# Fitting a minibinder to the strand edge of YbeY

The surface that this binder covers on the endoribonuclease YbeY centres on the exposed edge of a β-strand. On one side lies the hydrophobic face of the target's first helix, and on the other a stretch of aromatic and charged residues around a second strand.

Target sequence: MSDLAVELVCMCLEREGRGDRRWEVSVLFTSDAFIAELNREYRGIDGPTDVLSFALSEGEDSGFNEIEGMPDVLGDIVISLDTARAQARSAGKTLEEEIGLLLTHGTLHLLGYDHDTPPKEAAMWGRQDEILSAHFSGKRT

Starting minibinder, 77 residues: MKVVLERPKGKSYLNLYMRIFELDDEGEVTAPYILPPDGDGVIYVRNPSEEEKEEARRELLEELARMRGRRVRRSRR

A model of the two together, with the target as the first chain:
């Protein structure tokens, strides 16, 4: 899981033109129970979900770090392995493929993508497909 | 004990600082790791000592506290 997270987050940043900056990202792989608590606390929704992303508030830290050598904070990605396993099985995909999707989705959210309208949804999902195809098409081994 | 995993040859990682937390079935943090700032390797803690587990718990709690000041983005749906 850790190698996959590093590779996909890096790929997202490079492909989105953010590769010339130092970034801090946190990833938590957890259970349905843990993510359900976050889902309720932050979204007011009962139950688990597959991924949550926690981005910096507008104007709090605009991605600049005035302290030399310190990375800029991008945010947090929280993934339920329980949900990921179930979704992978249902879709006939490997767990690695499903987690890769969730990592990519979460990272694109941190970079400002959203899917609250059909055009935004198409743009975000198109970008996800591009990144996932690039990563997995060369990784048949 | 910290174990450095070598990067695959020909891959370039950005200047990325990552903290990755995995929980076991009992809710304990199993492995935190951090990329070096210059990107020469991945630090992975294999079979962490009790001190390393305690450090990972502190790092997790600190990160959860930082999350309180952030905006949540929803799942795929």
């Amino acid at each position: 899981m850790s190698d996959l997270a590093v590779e996909l987050v890096c790929m997202c940043l490079e492909r989105e033109g953010r590769g010339d900056r130092r970034w801090e990202v946190s990833v938590l792989f957890t259970s349905d129970a843990f993510i359900a608590e976050l889902n309720r606390e932050y979204r007011g929704i009962d139950g688990p979900t597959d991924v949550l992303s926690f981005a910096l508030s507008e104007g709090e830290d605009s991605g600049f770090n005035e302290i030399e050598g310190m990375p800029d904070v991008l945010g947090d990605i929280v993934i339920s392995l329980d949900t990921a396993r179930a979704q992978a099985r249902s879709a006939g995909k490997t767990l690695e493929e499903e987690i890769g999707l969730l990592l990519t989705h979460g990272t694109l959210h941190l970079l400002g993508y959203d899917h609250d309208t059909p055009p935004k949804e198409a743009a975000m999902w198109g970008r996800q497909d591009e990144i996932l195809s690039a990563h997995f098409s060369g990784k048949r081994t | 004990m910290k174990v450095v995993l070598e990067r695959p040859k020909g891959k370039s990682y950005l200047n990325l600082y990552m903290r990755i937390f995995e929980l076991d079935d009992e809710g304990e943090v199993t492995a935190p790791y951090i990329l070096p700032p210059d990107g020469d390797g991945v630090i992975y803690v294999r079979n962490p000592s009790e001190e390393e587990k305690e450090e990972a718990r502190r790092e997790l709690l600190e990160e959860l506290a930082r999350m309180r000041g952030r905006r949540v983005r929803r799942s795929r749906r």

Binder residues 17 to 23 pair with the backbone of target residues 23 to 29. A binder helix crosses target Leu28, Phe34 and Phe54, and an arginine-rich tail continues toward target His105 and His109.

All structures and outcomes here come from computer prediction, and none from laboratory measurement. Each round makes changes to the current lead, the best binder so far, and is judged against it.

## Round 1

In the starting binder, Glu22 touches target Phe29, Met67 lies against target Phe54 and Asp76, and Arg76 forms salt bridges with target Asp50 and Glu98. What does E22R/M67F/R76Y do?

Predicted affinity decreases, and the starting design remains the current lead. The variant cannot be placed reliably, so its contacts are unknown. Tyrosine cannot make the arginine's salt bridges, a plausible cost, but the other changes may also contribute.

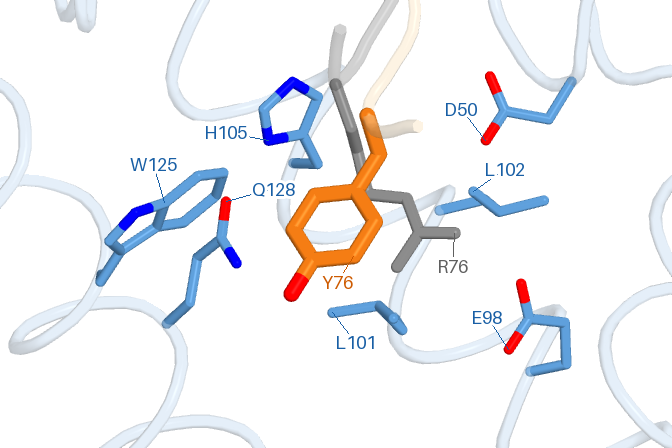
R76Y is shown near target Asp50, Glu98 and His105, with the old side chain gray, the new one orange and target residues blue. In every panel, a dashed line is a polar contact in that particular model; some don't hold up in repeat predictions, and the text doesn't count them.

## Round 2

Binder Phe21 pairs with the backbone of target Val27 and Phe29 and touches target Leu28, while binder Gly41 has no lasting contact. How does F21W/G41E fare?

The predicted effect is positive, and this becomes the current lead. Trp21 keeps the backbone bonds and now rests against target Ser26, while Glu41 finds no steady partner. The larger ring may cover the strand better, although its effect is not separated from that of Glu41.

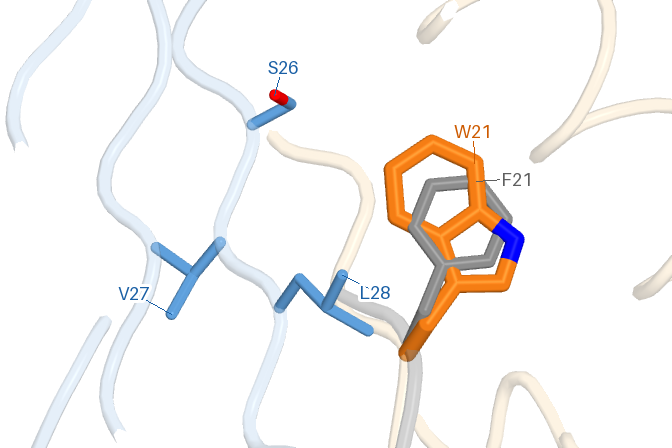
F21W is shown beside target Ser26, Val27 and Leu28.

## Round 3

Binder Met18 sits against the target's first helix, and Arg19 forms a salt bridge with target Glu24. In the tail, Val72 touches target Tyr42, Arg43 and Phe54, and Arg73 meets target Ser53 and His109. What follows from M18Y/R19N/V72E/R73Q?

Predicted affinity decreases sharply, and the changes are dropped. No trustworthy binding arrangement emerges. Crowding at the helix and loss of the salt bridge are both possible causes.

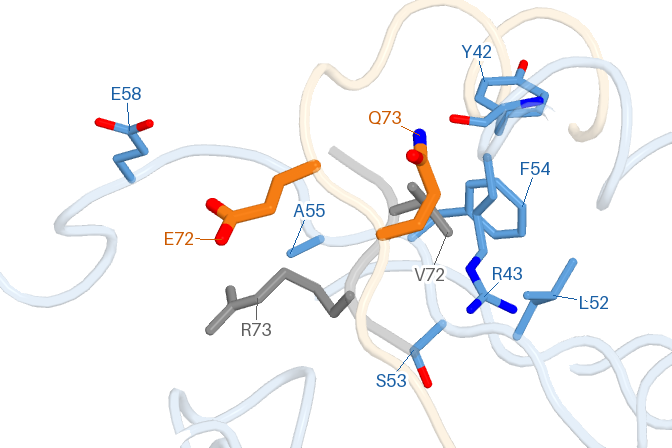
R73Q and V72E are shown near target Tyr42, Arg43, Ser53 and Phe54, with the variant laid onto the earlier design's pose.

## Round 4

Binder Ser12 hydrogen-bonds to target Glu14, Asn15 bonds to the backbone of target Gly19 and Trp23, and Val72 meets target Tyr42, Arg43 and Phe54. What is the effect of S12A/N15G/V72R?

The combination is predicted to weaken binding, so the current lead stays. The bonds to target Glu14 and Gly19 disappear, and Arg72 lies against target Phe54 and Ala55. With contacts altered at both ends of the interface, no single change can be blamed.

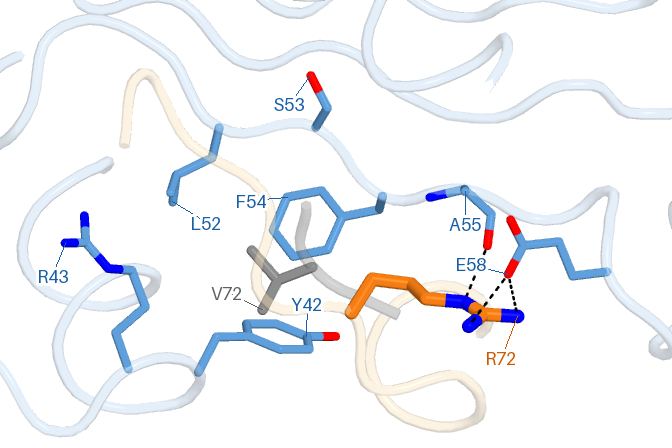
V72R appears among target Tyr42, Arg43, Phe54 and Ala55.

## Round 5

Binder Ile20 nestles among target Ser2, Val27 and Phe29, and Glu22 also touches that phenylalanine. Binder Glu63 lies by target Ser26 and Asp76, while Arg74 only grazes the target. What comes of I20V/E22D/E63S/R74K?

The predicted effect is strongly negative, and nothing is kept. There is no dependable model of the contacts. Every replacement is smaller than the original, so even the conservative ones may leave gaps.

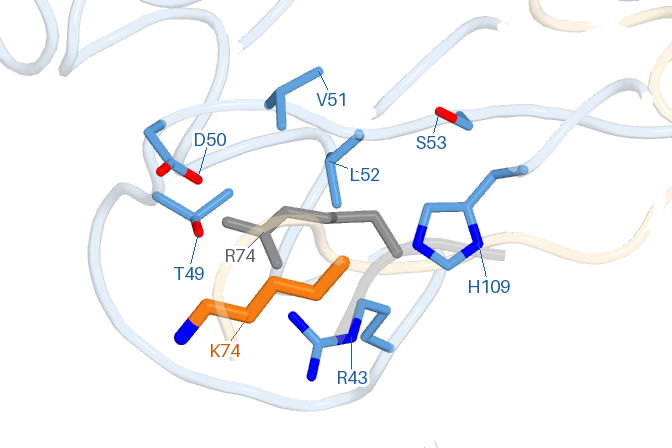
R74K is drawn with target Arg43, Val51, Leu52 and His109.

## Round 6

Binder Pro37 brushes target Arg22 and Pro71, and binder Ser75 has no steady partner. Does P37E/S75A alter predicted affinity?

Predicted affinity decreases, leaving the current lead in place. Glu37 gains a salt bridge with target Arg22 and Ala75 touches target Val51, but binder Tyr17 loses its hold on that arginine. The new ion pair may not repay the loss of a loop-stiffening proline.

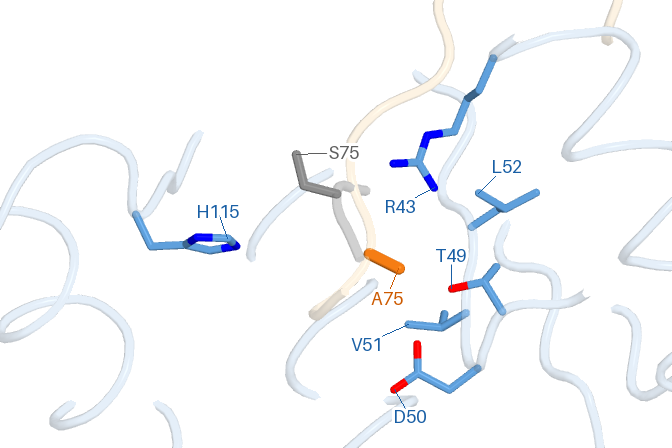
S75A is shown near target Thr49, Asp50 and Val51.

## Round 7

Binder Leu23 bonds to the backbone of target Phe29 and touches target Thr30, while binder Leu60 contacts target Leu28. How does L23Y/L60Y compare?

It is predicted to weaken binding greatly and is discarded. Both tyrosines keep the leucines' contacts and also reach target Phe34, so the contacts alone do not explain the drop. Two bulky rings with polar tips may fit poorly where the binder's strand and helix converge.

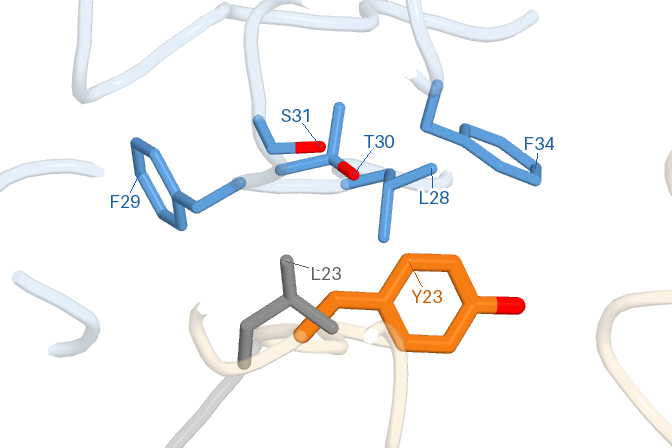
L23Y is shown beside target Leu28, Phe29, Thr30 and Phe34.

## Round 8

Binder Asn15 bonds to target Gly19 and Trp23 and lies along target Arg21 and Arg22, while binder Ser75 still lacks a partner. What happens with N15G/S75A?

Predicted affinity is essentially unchanged, and the current lead stands. Gly15 keeps only faint contact, whereas Ala75 bonds to the backbone of target Val51 and touches target His105. Binder Lys11 and Tyr13 also engage target Glu7, so gains may balance losses.

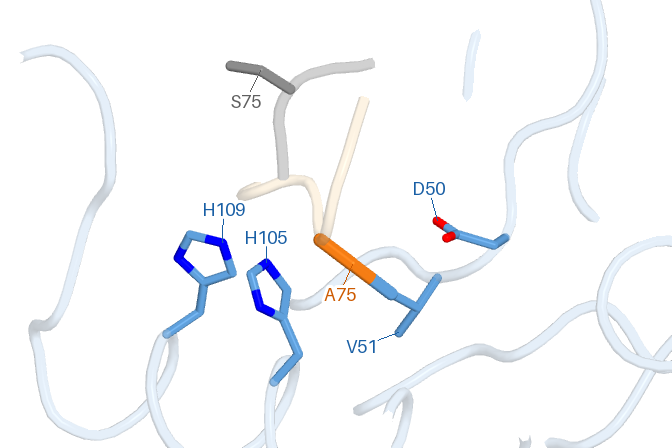
S75A appears with target Asp50, Val51, His105 and His109, with the old binder laid onto the new pose.

## Round 9

Binder Leu35 touches target Val6, and Arg73 meets target Ser53 and His109. The binder's Arg74 is loosely engaged and its Ser75 has no regular contact. What does L35E/R73E/R74P/S75T bring?

A large decrease in predicted affinity rules it out. Its position on the target is uncertain. Possible costs include a charge beside the hydrophobic valine, a less positive tail, and a proline that restricts the tail's backbone.

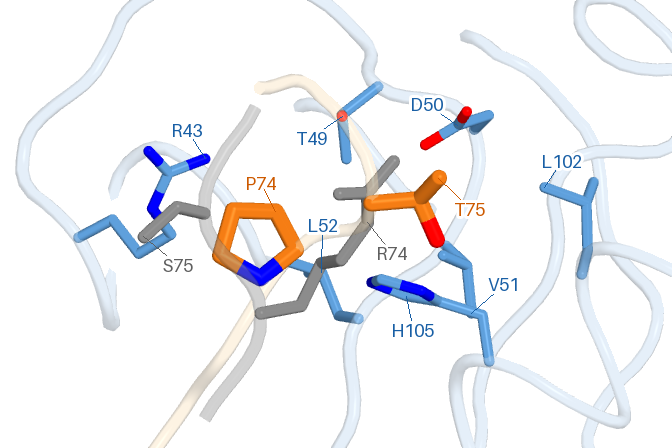
R74P and S75T are drawn near target Arg43, Asp50, Val51 and His105.

## Round 10

Binder Pro32 skims target Ser2, Lys53 on the binder helix has no stable contact, and Val72 rests against target Tyr42, Arg43 and Phe54. How does P32F/K53R/V72R turn out?

Predicted affinity increases, and all three changes enter the current lead. Arg72 hydrogen-bonds to target Ser57, binder Arg66 regains a salt bridge with target Glu24, and neither Phe32 nor Arg53 steadily touches the target. V72R was also in the unfavorable set of round 4, so its value may depend on context, or the other changes may act indirectly.

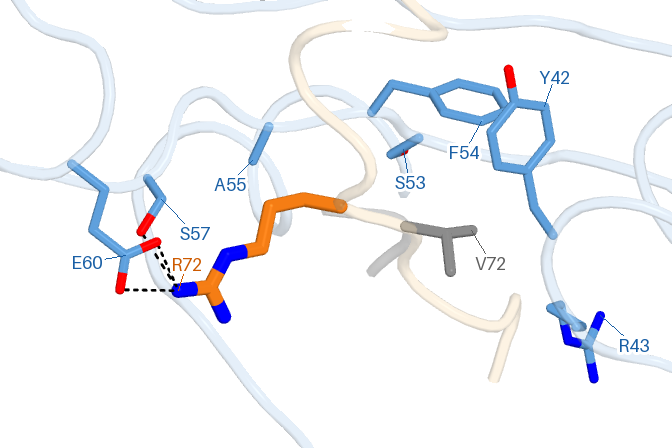
V72R is shown with target Tyr42, Arg43, Phe54 and Ser57.

## Round 11

Binder Leu16 sits among target Val9, Cys10 and Trp23, and Trp21 covers target Ser26. Binder Asp25 is near the like-charged target Asp82, and Ser75 makes only glancing contacts. What results from L16F/W21Y/D25I/S75Q?

The predicted effect is strongly negative, so the current lead is retained. The complex is too uncertain to read. Any relief of charge repulsion seems outweighed, perhaps by a ring that fits the leucine's site poorly or by loss of the tryptophan.

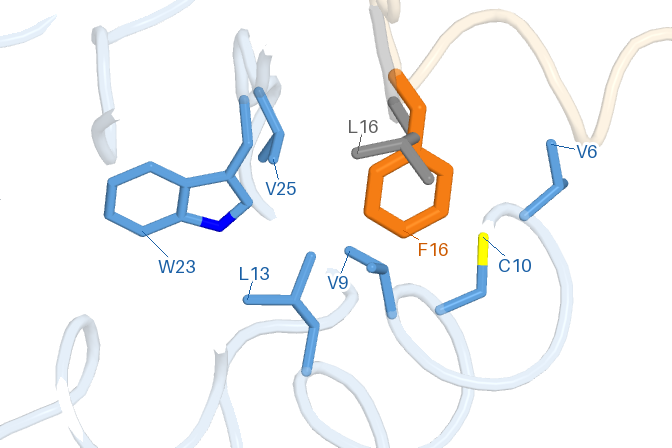
L16F appears among target Val9, Cys10, Leu13 and Trp23.

## Round 12

Binder Asn15 holds the target loop around Gly19, Trp21 lies over target Ser26, and Tyr33 touches target Ser2 and Val6. Where does N15G/W21Y/Y33A leave the design?

Predicted affinity decreases, and the variant is set aside. Gly15 loses the asparagine's hydrogen bonds, Tyr21 retains only the backbone pairing, and Ala33 scarcely reaches target Ser2. Since N15G was tolerated in round 8, reduced aromatic coverage is the likelier cause.

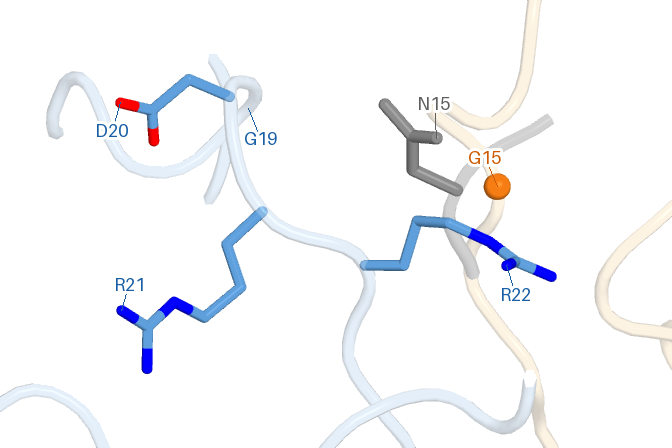
N15G is shown beside target Gly19, Asp20, Arg21 and Arg22.

## Round 13

Binder Leu23 contacts target Leu28, Thr30 and Phe34, and Glu63 sits near the target's acidic Glu24 and Asp76. Binder Arg73 engages target Tyr42 and Phe54, while Arg74 pairs with target Ser53 and forms a salt bridge with target Asp114. What does L23F/E63K/R73K/R74L do?

It is predicted to weaken binding substantially and is not adopted. Lys63 gains a salt bridge with target Asp76, but Phe23 loses target Phe34. The tail also shifts: Lys73 bonds to target Ala55, and Leu74 moves toward target Tyr42 and Phe54. These rearrangements may cost more than the improved charge pairing returns.

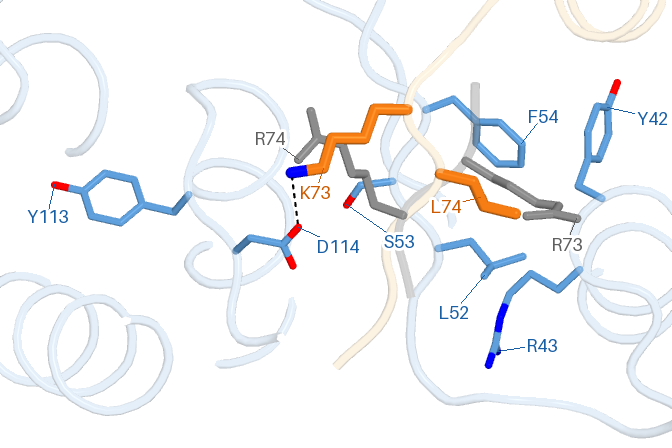
R74L and R73K are drawn with target Tyr42, Ser53, Phe54 and Asp114.

## Round 14

Binder Leu16, Ile20 and Tyr33 all touch the target's first helix, while Tyr17 lies against target Glu24 and Pro71. How does L16Y/Y17T/I20Y/Y33K perform?

The predicted effect is negative, and the current lead holds. Tyr16 and Tyr20 spread across the helix and hydrogen-bond to its backbone, and Lys33 trades target Val6 for a salt bridge with target Asp3. Thr17 keeps the strand pairing but loses the ring's contacts. That loss, or the burial of polar hydroxyls, may outweigh the additions.

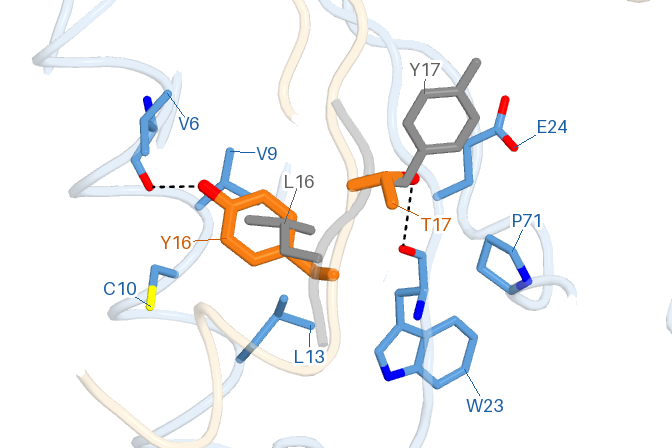
L16Y and Y17T are shown near target Val6, Cys10, Trp23, Glu24 and Pro71.

## Round 15

Binder Ser12 bonds to target Glu14, and Asn15 to target Gly19 and Trp23. Binder Leu14 has no steady contact, and Ser75 only brushes the target. What is the result of S12A/L14E/N15G/S75A?

This set is predicted to strengthen binding and becomes the current lead. Ala12 still touches target Glu14, while the binder's Glu14 and Gly15 make little or no contact. Ala75 settles against target Arg43 and Phe54, and binder Arg76 gains backbone pairing with target Ser53. A better-seated tail may explain the gain, though N15G/S75A alone was neutral in an earlier lead.

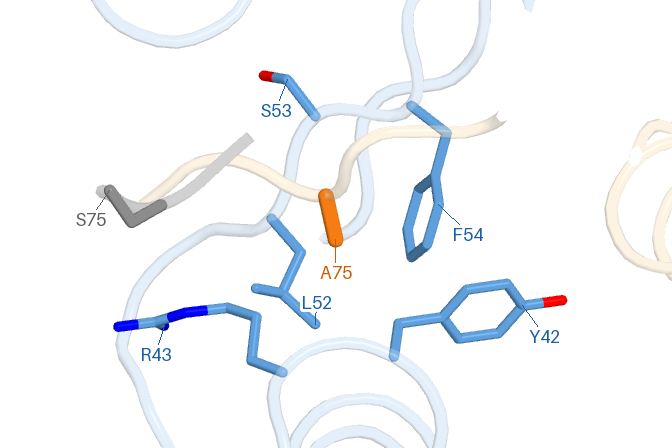
S75A appears near target Arg43, Ser53 and Phe54, with the old binder laid onto the new pose.

## Round 16

Neither Ile34, in a binder strand, nor Gly69, at the end of the binder helix, touches the target consistently. What does I34E/G69R change?

The predicted effect is about neutral, and the pair is not carried forward. Neither new side chain finds a target partner, which probably explains why the added charges matter little.

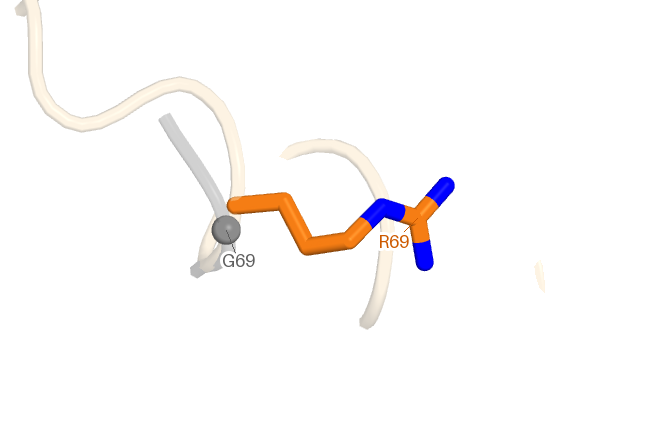
G69R is shown with no target residue close enough to be drawn.

## Round 17

Binder Arg19 forms a salt bridge with target Glu24, and Leu23 fits against target Leu28, Thr30 and Phe34. How does R19T/L23H fare?

Predicted affinity decreases steeply, so the current lead remains. Backbone pairing survives and His23 keeps the leucine's neighbors, but Thr19 lacks the salt bridge. That loss and a polar ring on a largely hydrophobic patch are both plausible causes.

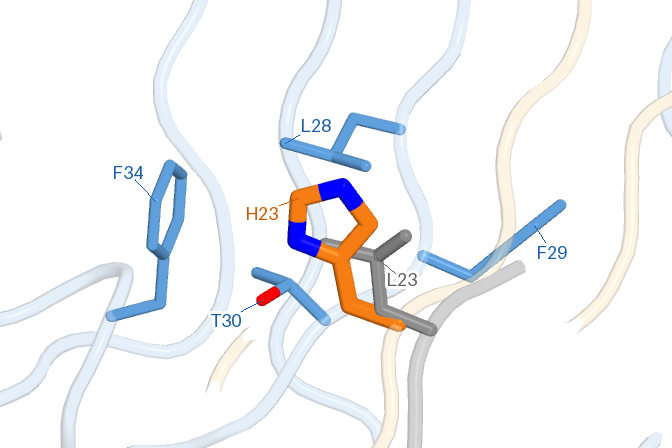
L23H is drawn beside target Leu28, Phe29, Thr30 and Phe34.

## Round 18

Binder Arg68 forms a salt bridge with target Glu41, and Arg72 now just grazes target Ser57. What follows from R68K/R72H?

Predicted affinity stays about level, and the current lead is kept. Lys68 preserves the salt bridge, suggesting that either positive residue serves. His72 touches target Phe54 and bonds to the backbone of target Ala55, with no evident net benefit.

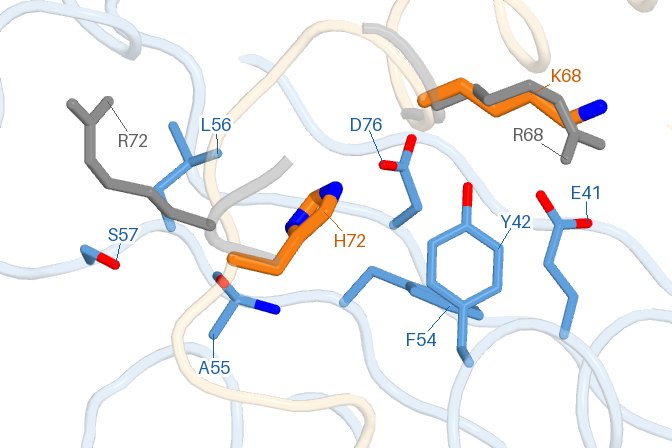
R72H and R68K are shown with target Glu41, Phe54, Ala55 and Ser57.

## What this target wants from a binder

The best design is the one from round 15, with predicted binding far stronger than at the start. It carries S12A/L14E/N15G/F21W/P32F/G41E/K53R/V72R/S75A.

Final sequence: MKVVLERPKGKAYEGLYMRIWELDDEGEVTAFYILPPDGDEVIYVRNPSEEEREEARRELLEELARMRGRRRRRARR

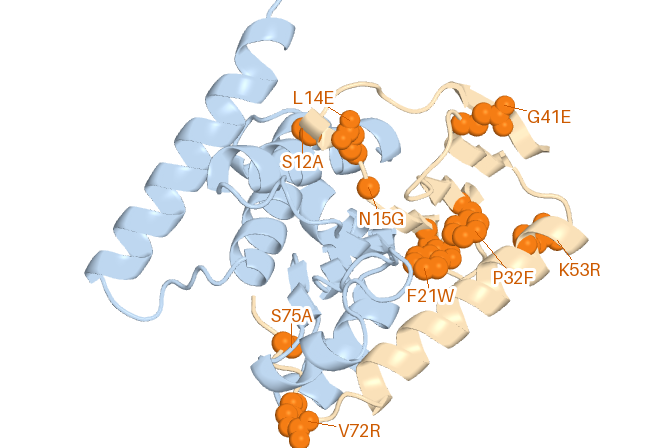
The whole final complex is shown with the target pale blue, the binder pale orange and the side chains that differ from the start as orange spheres.

Because the changes came in groups, preferences at single positions are inferences. Context matters too: all three changes rejected in round 4 appear in the final design.

The predictions favor a binder strand paired with target Trp23 to Phe29, carrying Tyr17, a positive Arg19 for target Glu24, and a large aromatic Trp21. They favor non-aromatic hydrophobic side chains at binder positions 16, 18, 20, 23 and 60, since every variant with a ring at one of them lost predicted affinity. Binder Tyr33 and Leu35 complete the cover over target Val6.

Across the strand, the predictions favor keeping binder Glu63 and Met67, a positive residue at 68 for target Glu41, and a tail with a small residue at 75 and arginines at 73, 74 and 76. Binder positions 34 and 69 appear tolerant. The moves to avoid, by these predictions, are stripping the tail's arginines, shortening several interface side chains together, and adding bulk or a salt bridge merely because it makes more contact.